# Substitutions in a nanobody against methionine–tRNA ligase

Target, methionine–tRNA ligase (possibly a single domain): MISIDEFGKVELRVATITAAEAHPNADRLVVLSVDLGDEQRQLVAGIRAHYTMEELVGRQIVVVANLQPAKLRGVESQGMLLAATDASSGGVIVLSPEKQVAPGSKVS

Starting nanobody, numbered sequentially: QVQLQESGGGLVQAGGSLRLSCAASGSIFDSYDLGWYRQAPGKEREFVAAISSGGSTNYRDSVKGRFTISRDNAKNTVYLQMNSLKPEDTAVYYCAAEYEDLWNYAEYWGQGTQVTVSS

Predicted starting complex, target first:
Amino acid sequence: MISIDEFGKVELRVATITAAEAHPNADRLVVLSVDLGDEQRQLVAGIRAHYTMEELVGRQIVVVANLQPAKLRGVESQGMLLAATDASSGGVIVLSPEKQVAPGSKVS
Amino acid sequence: QVQLQESGGGLVQAGGSLRLSCAASGSIFDSYDLGWYRQAPGKEREFVAAISSGGSTNYRDSVKGRFTISRDNAKNTVYLQMNSLKPEDTAVYYCAAEYEDLWNYAEYWGQGTQVTVSS
């Protein structure tokens, strides 16, 4: 179990995907450009098998915004999107706000 | 606790060949992508090659055509055949097991095996 203070260290924000392209070194990764309102970022996410690049652009997602940057198969990721893996189908569904919000909106 | 074990490193002259092996526990071998990363002194660890459980392969551009990754499912072992070795291939080579789902995030690492290519 974790405390509320431990959970409170995680910064969750809504981002809007502005561009998506296939990762050059991995079959399952996409490289996303995202708008956080006050900044633009690049994310890498393992959702290529579950989404077309076209359906990703314009979609809002939930992002862990205070994660240390990492390189995934040689491409930098500046955060992490949240997704659910459906236990019944194995499908991966990104988390999105039910209604549109301003890019960068806090999630709690 | 060691769940990935590399072997096969050594000293080789430029133009030579080496074959690295990575023995994995069965649960890792069946559920993860397996791959190789390398780190030269003073440099960041960099991706070299990976193979999925289904056999799909990916390589960094600088090793394509020279290195071949393969898997032996009966032995739970992944191999990296390195041909036409160059001094710039000198590094510690690490086997890695990466999440197969969302991120290809390396969860397990071997201890590394040194490859030295002399000119």

Every structure and every shift in binding here is a prediction, not a measurement.

## Trial 1: N to F at position 58, E to L at 100, Y to F at 105

This trio is predicted to boost binding and becomes the incumbent. In the binder's CDR2 loop, F58 trades a hydrogen bond for broader packing along target N25, A26 and D27. In CDR3, L100 leaves target R28 for L29 and R73, while F105 stays against target L72. Nonpolar packing plausibly helps, though no substitution can be singled out.

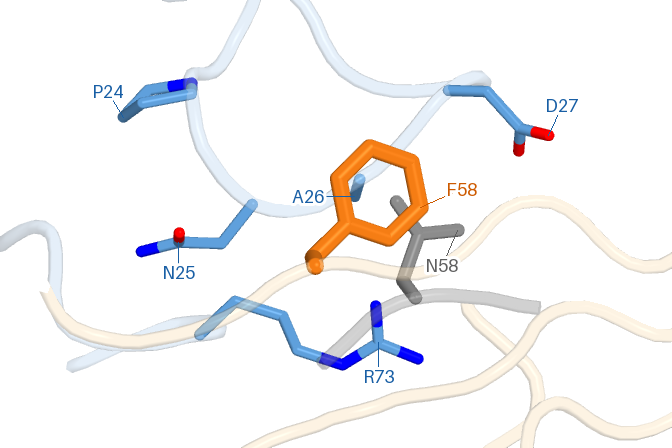
N to F at position 58 near target N25, A26 and D27, with the old side chain gray, the new orange and the target blue. In every panel, a dashed line is a polar contact in that particular model; the discussion ignores those that don't recur across predictions.

## Trial 2: D to S at position 30, L to G at 102, E to Q at 107

The variant comes out ahead in the prediction, and all three substitutions stay. Binder L102 rested on target A83, whereas glycine only grazes target G46. Positions 30 and 107 have no lasting contact before or after, so the gain has no obvious source, although binder D33 regains a salt bridge to target R28.

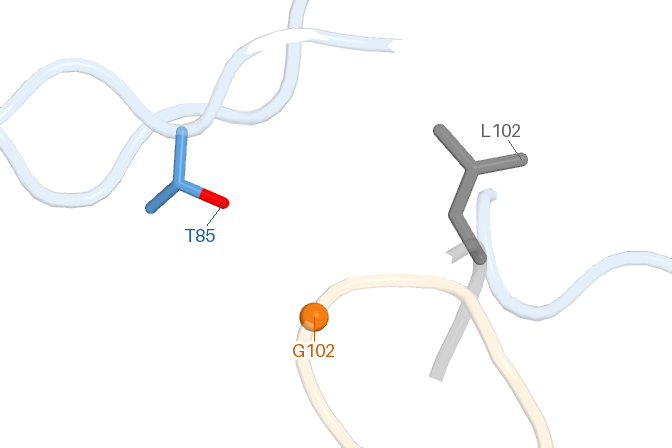
L to G at position 102 near target T85, with the old binder overlaid on the new pose.

## Trial 3: S to D at position 52, S to R at 56

This pair is computed to be unfavorable and is dropped. Both CDR2 serines only brushed target D27. R56 now forms a salt bridge with it, but D52 puts a negative charge nearby and binder F58 loses contact with it, costs that may outweigh the bridge.

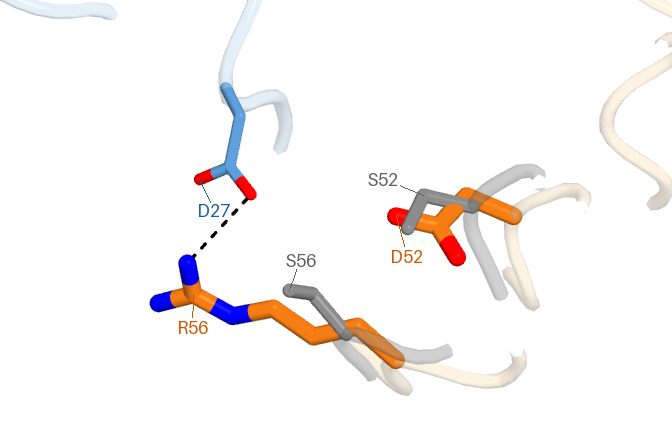
S to D at position 52 and S to R at 56, beside target D27.

## Trial 4: L to E at position 100, W to P at 103, F to G at 105

These substitutions are predicted to diminish binding sharply. Binder E100 gains hydrogen bonds and a salt bridge to target R73. However, P103 loses tryptophan's hydrogen bonds to the target backbone at G46 and L81, and G105 abandons target L29, L72 and R73. This trial alone cannot apportion the damage.

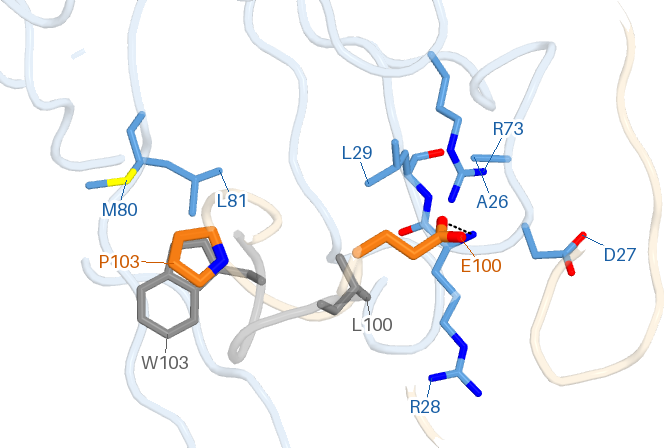
W to P at position 103 and L to E at 100, with target R28, L29, R73 and L81.

## Trial 5: D to S at position 33, F to W at 105

The prediction puts this variant far behind. W105 keeps phenylalanine's partners, but in CDR1, D33's salt bridges to target R28 and R73 give way to a serine hydrogen bond with R73. Lost charge pairing seems the likelier cause.

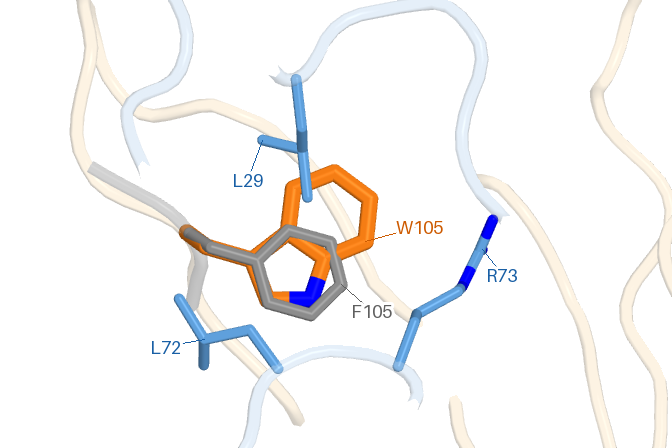
F to W at position 105 among target L29, L72 and R73.

## Trial 6: D to W at position 33, A to E at 50

The pair is computed to be strongly unfavorable. No reliable binding geometry emerges, so the new contacts are unknown. Binder D33 and A50 both lay against target R73, where larger side chains may not fit.

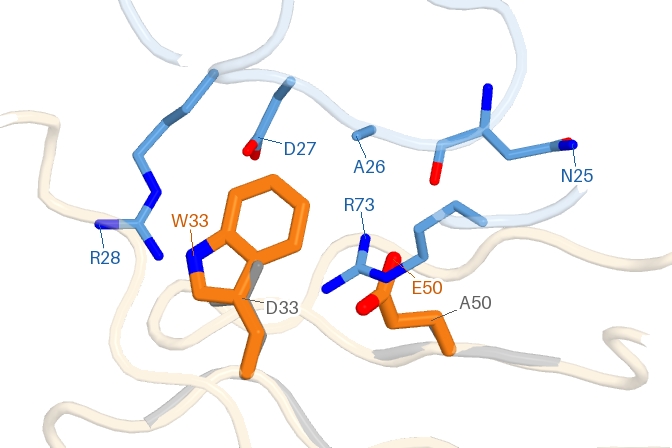
D to W at position 33 and A to E at 50, overlaid on the incumbent's pose near target R28 and R73.

## Trial 7: D to T at position 33, F to I at 58, G to I at 102

Predicted binding falls steeply, and the nanobody cannot be placed with confidence. Removing the acid that paired with target R28 and R73 could be responsible, as could either isoleucine.

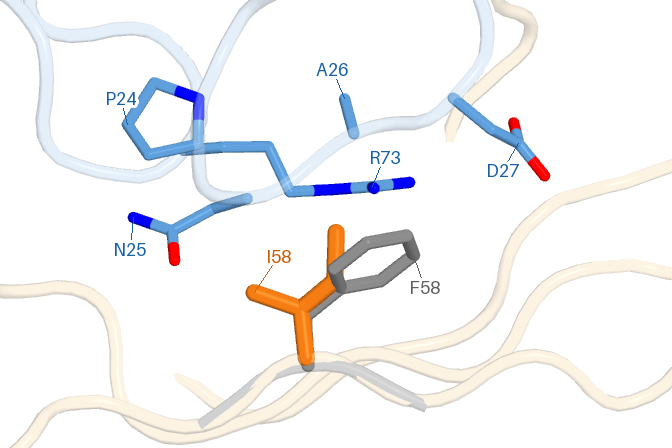
F to I at position 58, superimposed on the incumbent's pose by target N25, A26 and D27.

## Trial 8: W to P at position 103, F to G at 105

The prediction is about level, so the incumbent stays. P103 retains packing only on target A83, and G105 loses the ring's contacts, making the tie hard to explain. Still, trial 4 differs only by E100, which implicates that glutamate in the earlier drop. Perhaps its salt bridge does not repay the cost of taking a charge out of water.

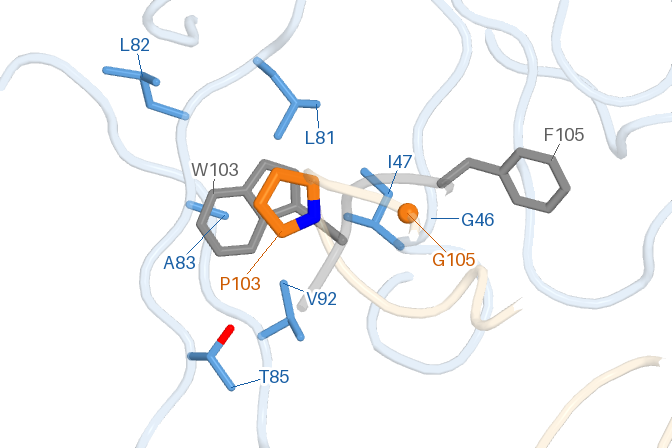
W to P at position 103 and F to G at 105, with target G46, L81 and A83.

## Trial 9: L to M at position 34, W to N at 103

Together these are predicted to boost binding, giving a new incumbent. N103 sheds some of tryptophan's packing but keeps the hydrogen bonds to the backbone of target G46 and L81, and still sits against L81 and A83. A compact polar residue apparently suffices. Position 34 stays off the interface, though it could contribute indirectly.

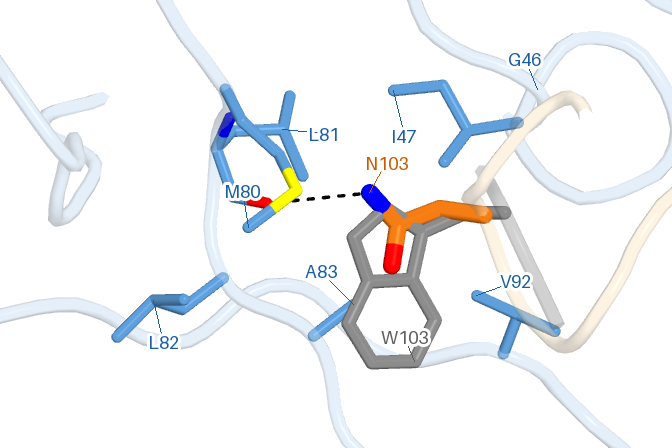
W to N at position 103 beside target G46, L81 and A83.

## Trial 10: S to D at position 52, A to Y at 106

This variant comes out behind in the prediction. Binder D52 pairs with target R73 but sits near the like-charged target D27, while Y106 finds no stable partner. Binder N103 also loses its backbone bond to target G46, which may contribute.

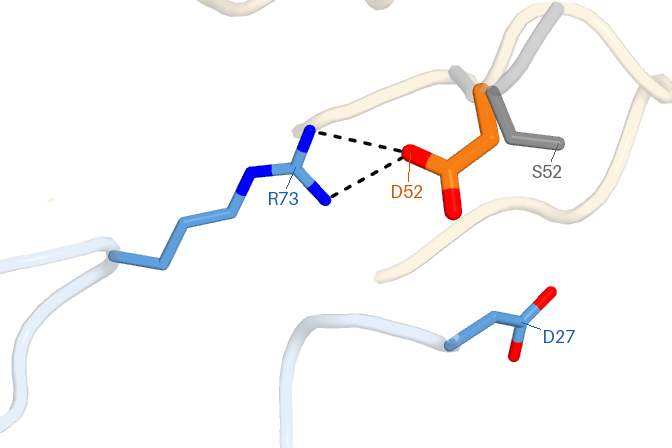
S to D at position 52 with target D27 and R73.

## Trial 11: F to Y at position 58, N to P at 104, F to G at 105

The combination is predicted to diminish binding. Binder N104 only skimmed target M80, and proline now nestles against target L29 and A45. That apparently fails to compensate as Y58 loses target D27 and G105 gives up the ring's packing.

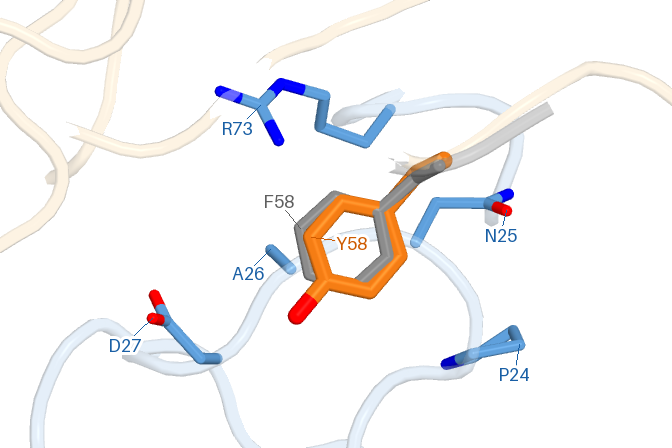
F to Y at position 58 near target N25, A26 and D27.

## Trial 12: S to D at position 52, S to R at 56, N to I at 104

Computed binding is essentially unchanged, and the incumbent holds. R56 forms a salt bridge with target D27, D52 pairs with target R73, and I104 settles against target M80. Repulsion between binder D52 and target D27 may offset these gains.

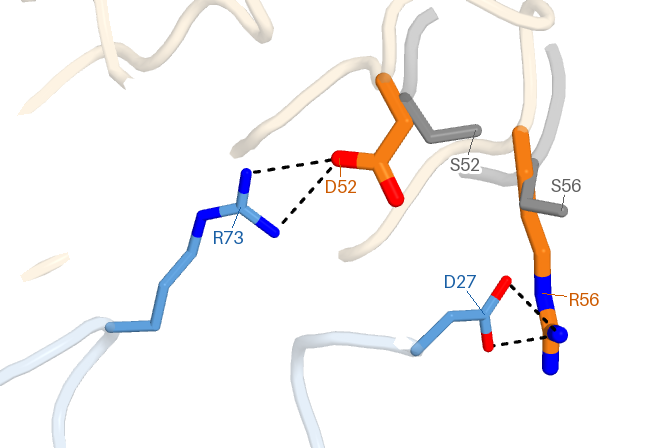
S to D at position 52 and S to R at 56, with target D27 and R73.

## Trial 13: S to H at position 52, F to S at 58, N to M at 103

This set is computed to be highly unfavorable. H52 gains a hydrogen bond to target R28, but S58 cannot cover the surface phenylalanine did, and M103 loses the hydrogen bonds to target G46 and L81. Either loss could matter.

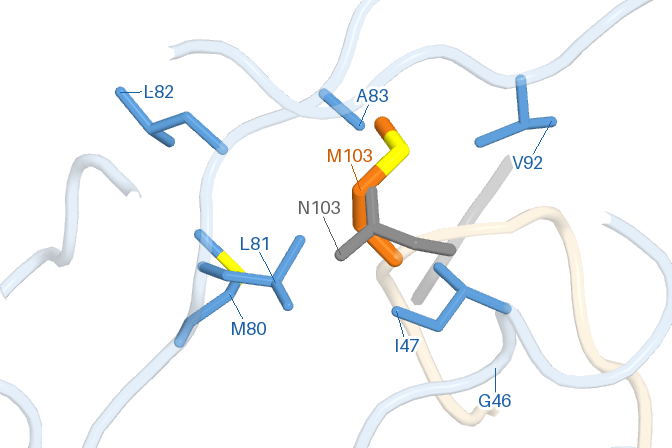
N to M at position 103 beside target G46, L81 and A83.

## Trial 14: S to D at position 52, N to I at 104

The prediction is roughly a tie, leaving the incumbent in place. D52 again mixes attraction to target R73 with proximity to target D27's charge, and I104 meets target M80. Comparison with trial 12 suggests that binder R56 adds little.

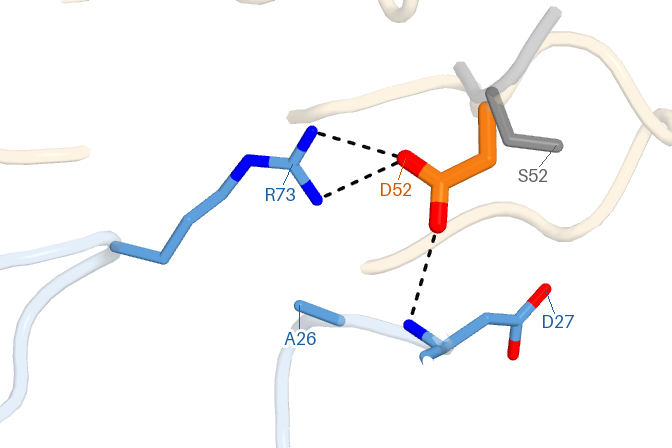
S to D at position 52 near target A26, D27 and R73.

## Trial 15: D to I at position 33, S to L at 56, G to S at 102

The variant lands far behind in the prediction, with no dependable model of the complex. Binder S56 and G102 made only glancing contacts, so suspicion falls on losing D33's salt bridges.

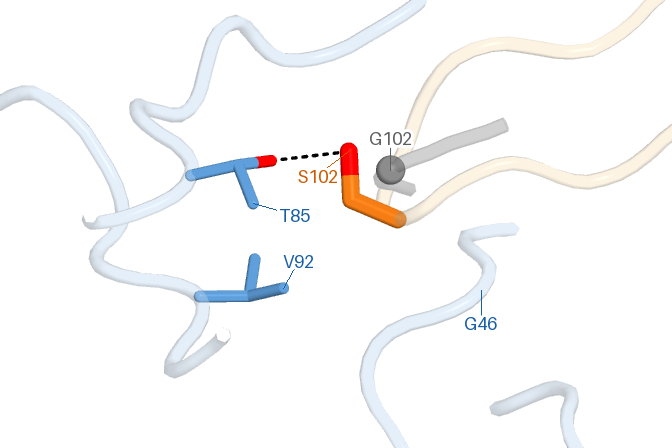
G to S at position 102 with target G46, T85 and V92.

## Trial 16: F to Y at position 58, N to S at 104, F to Y at 105

These substitutions are computed to be unfavorable. Y58 adds a hydrogen bond to target D27 and Y105 bonds to target R73, while position 104 remains marginal. The new bonds may not repay the cost of desolvating the hydroxyls.

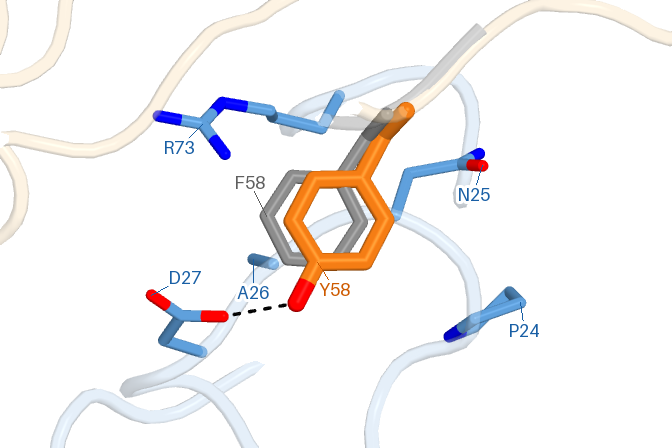
F to Y at position 58 alongside target P24, N25, A26 and D27.

## The resulting design

The best design carries the substitutions of trials 1, 2 and 9. It comes out far ahead of the start in the prediction, with a confidently modelled interface.

Final nanobody: QVQLQESGGGLVQAGGSLRLSCAASGSIFSSYDMGWYRQAPGKEREFVAAISSGGSTFYRDSVKGRFTISRDNAKNTVYLQMNSLKPEDTAVYYCAAEYLDGNNFAQYWGQGTQVTVSS

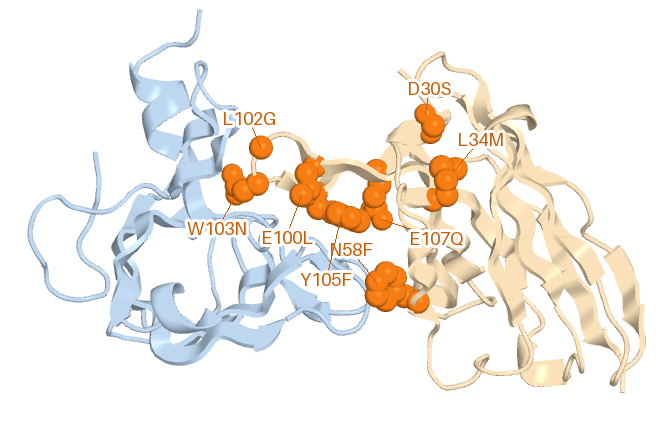
The final complex, with the target pale blue, the binder pale orange and substituted side chains as orange spheres.

## What this target wants

The predictions favor acids facing the target's basic residues: binder D33 with target R28 and R73, and the unvaried binder E98 and E44 with target R73 and K71, respectively. Every variant lacking D33 falls far behind, although each carries other substitutions.

Around these charges, they favor nonpolar side chains: F58 along target N25 to D27, L100 against target R28 and G46, and F105 on target L29, L72 and R73, though one variant loses that last ring without clear cost. Binder F47 and A50 also flank target R73. At position 103, asparagine bonds to the target backbone without needing tryptophan's bulk.

The predictions argue against removing D33, returning glutamate to position 100, or putting tyrosines at 58 and 105. An acid at position 52, beside target D27, never comes out ahead, even when it gains a salt bridge.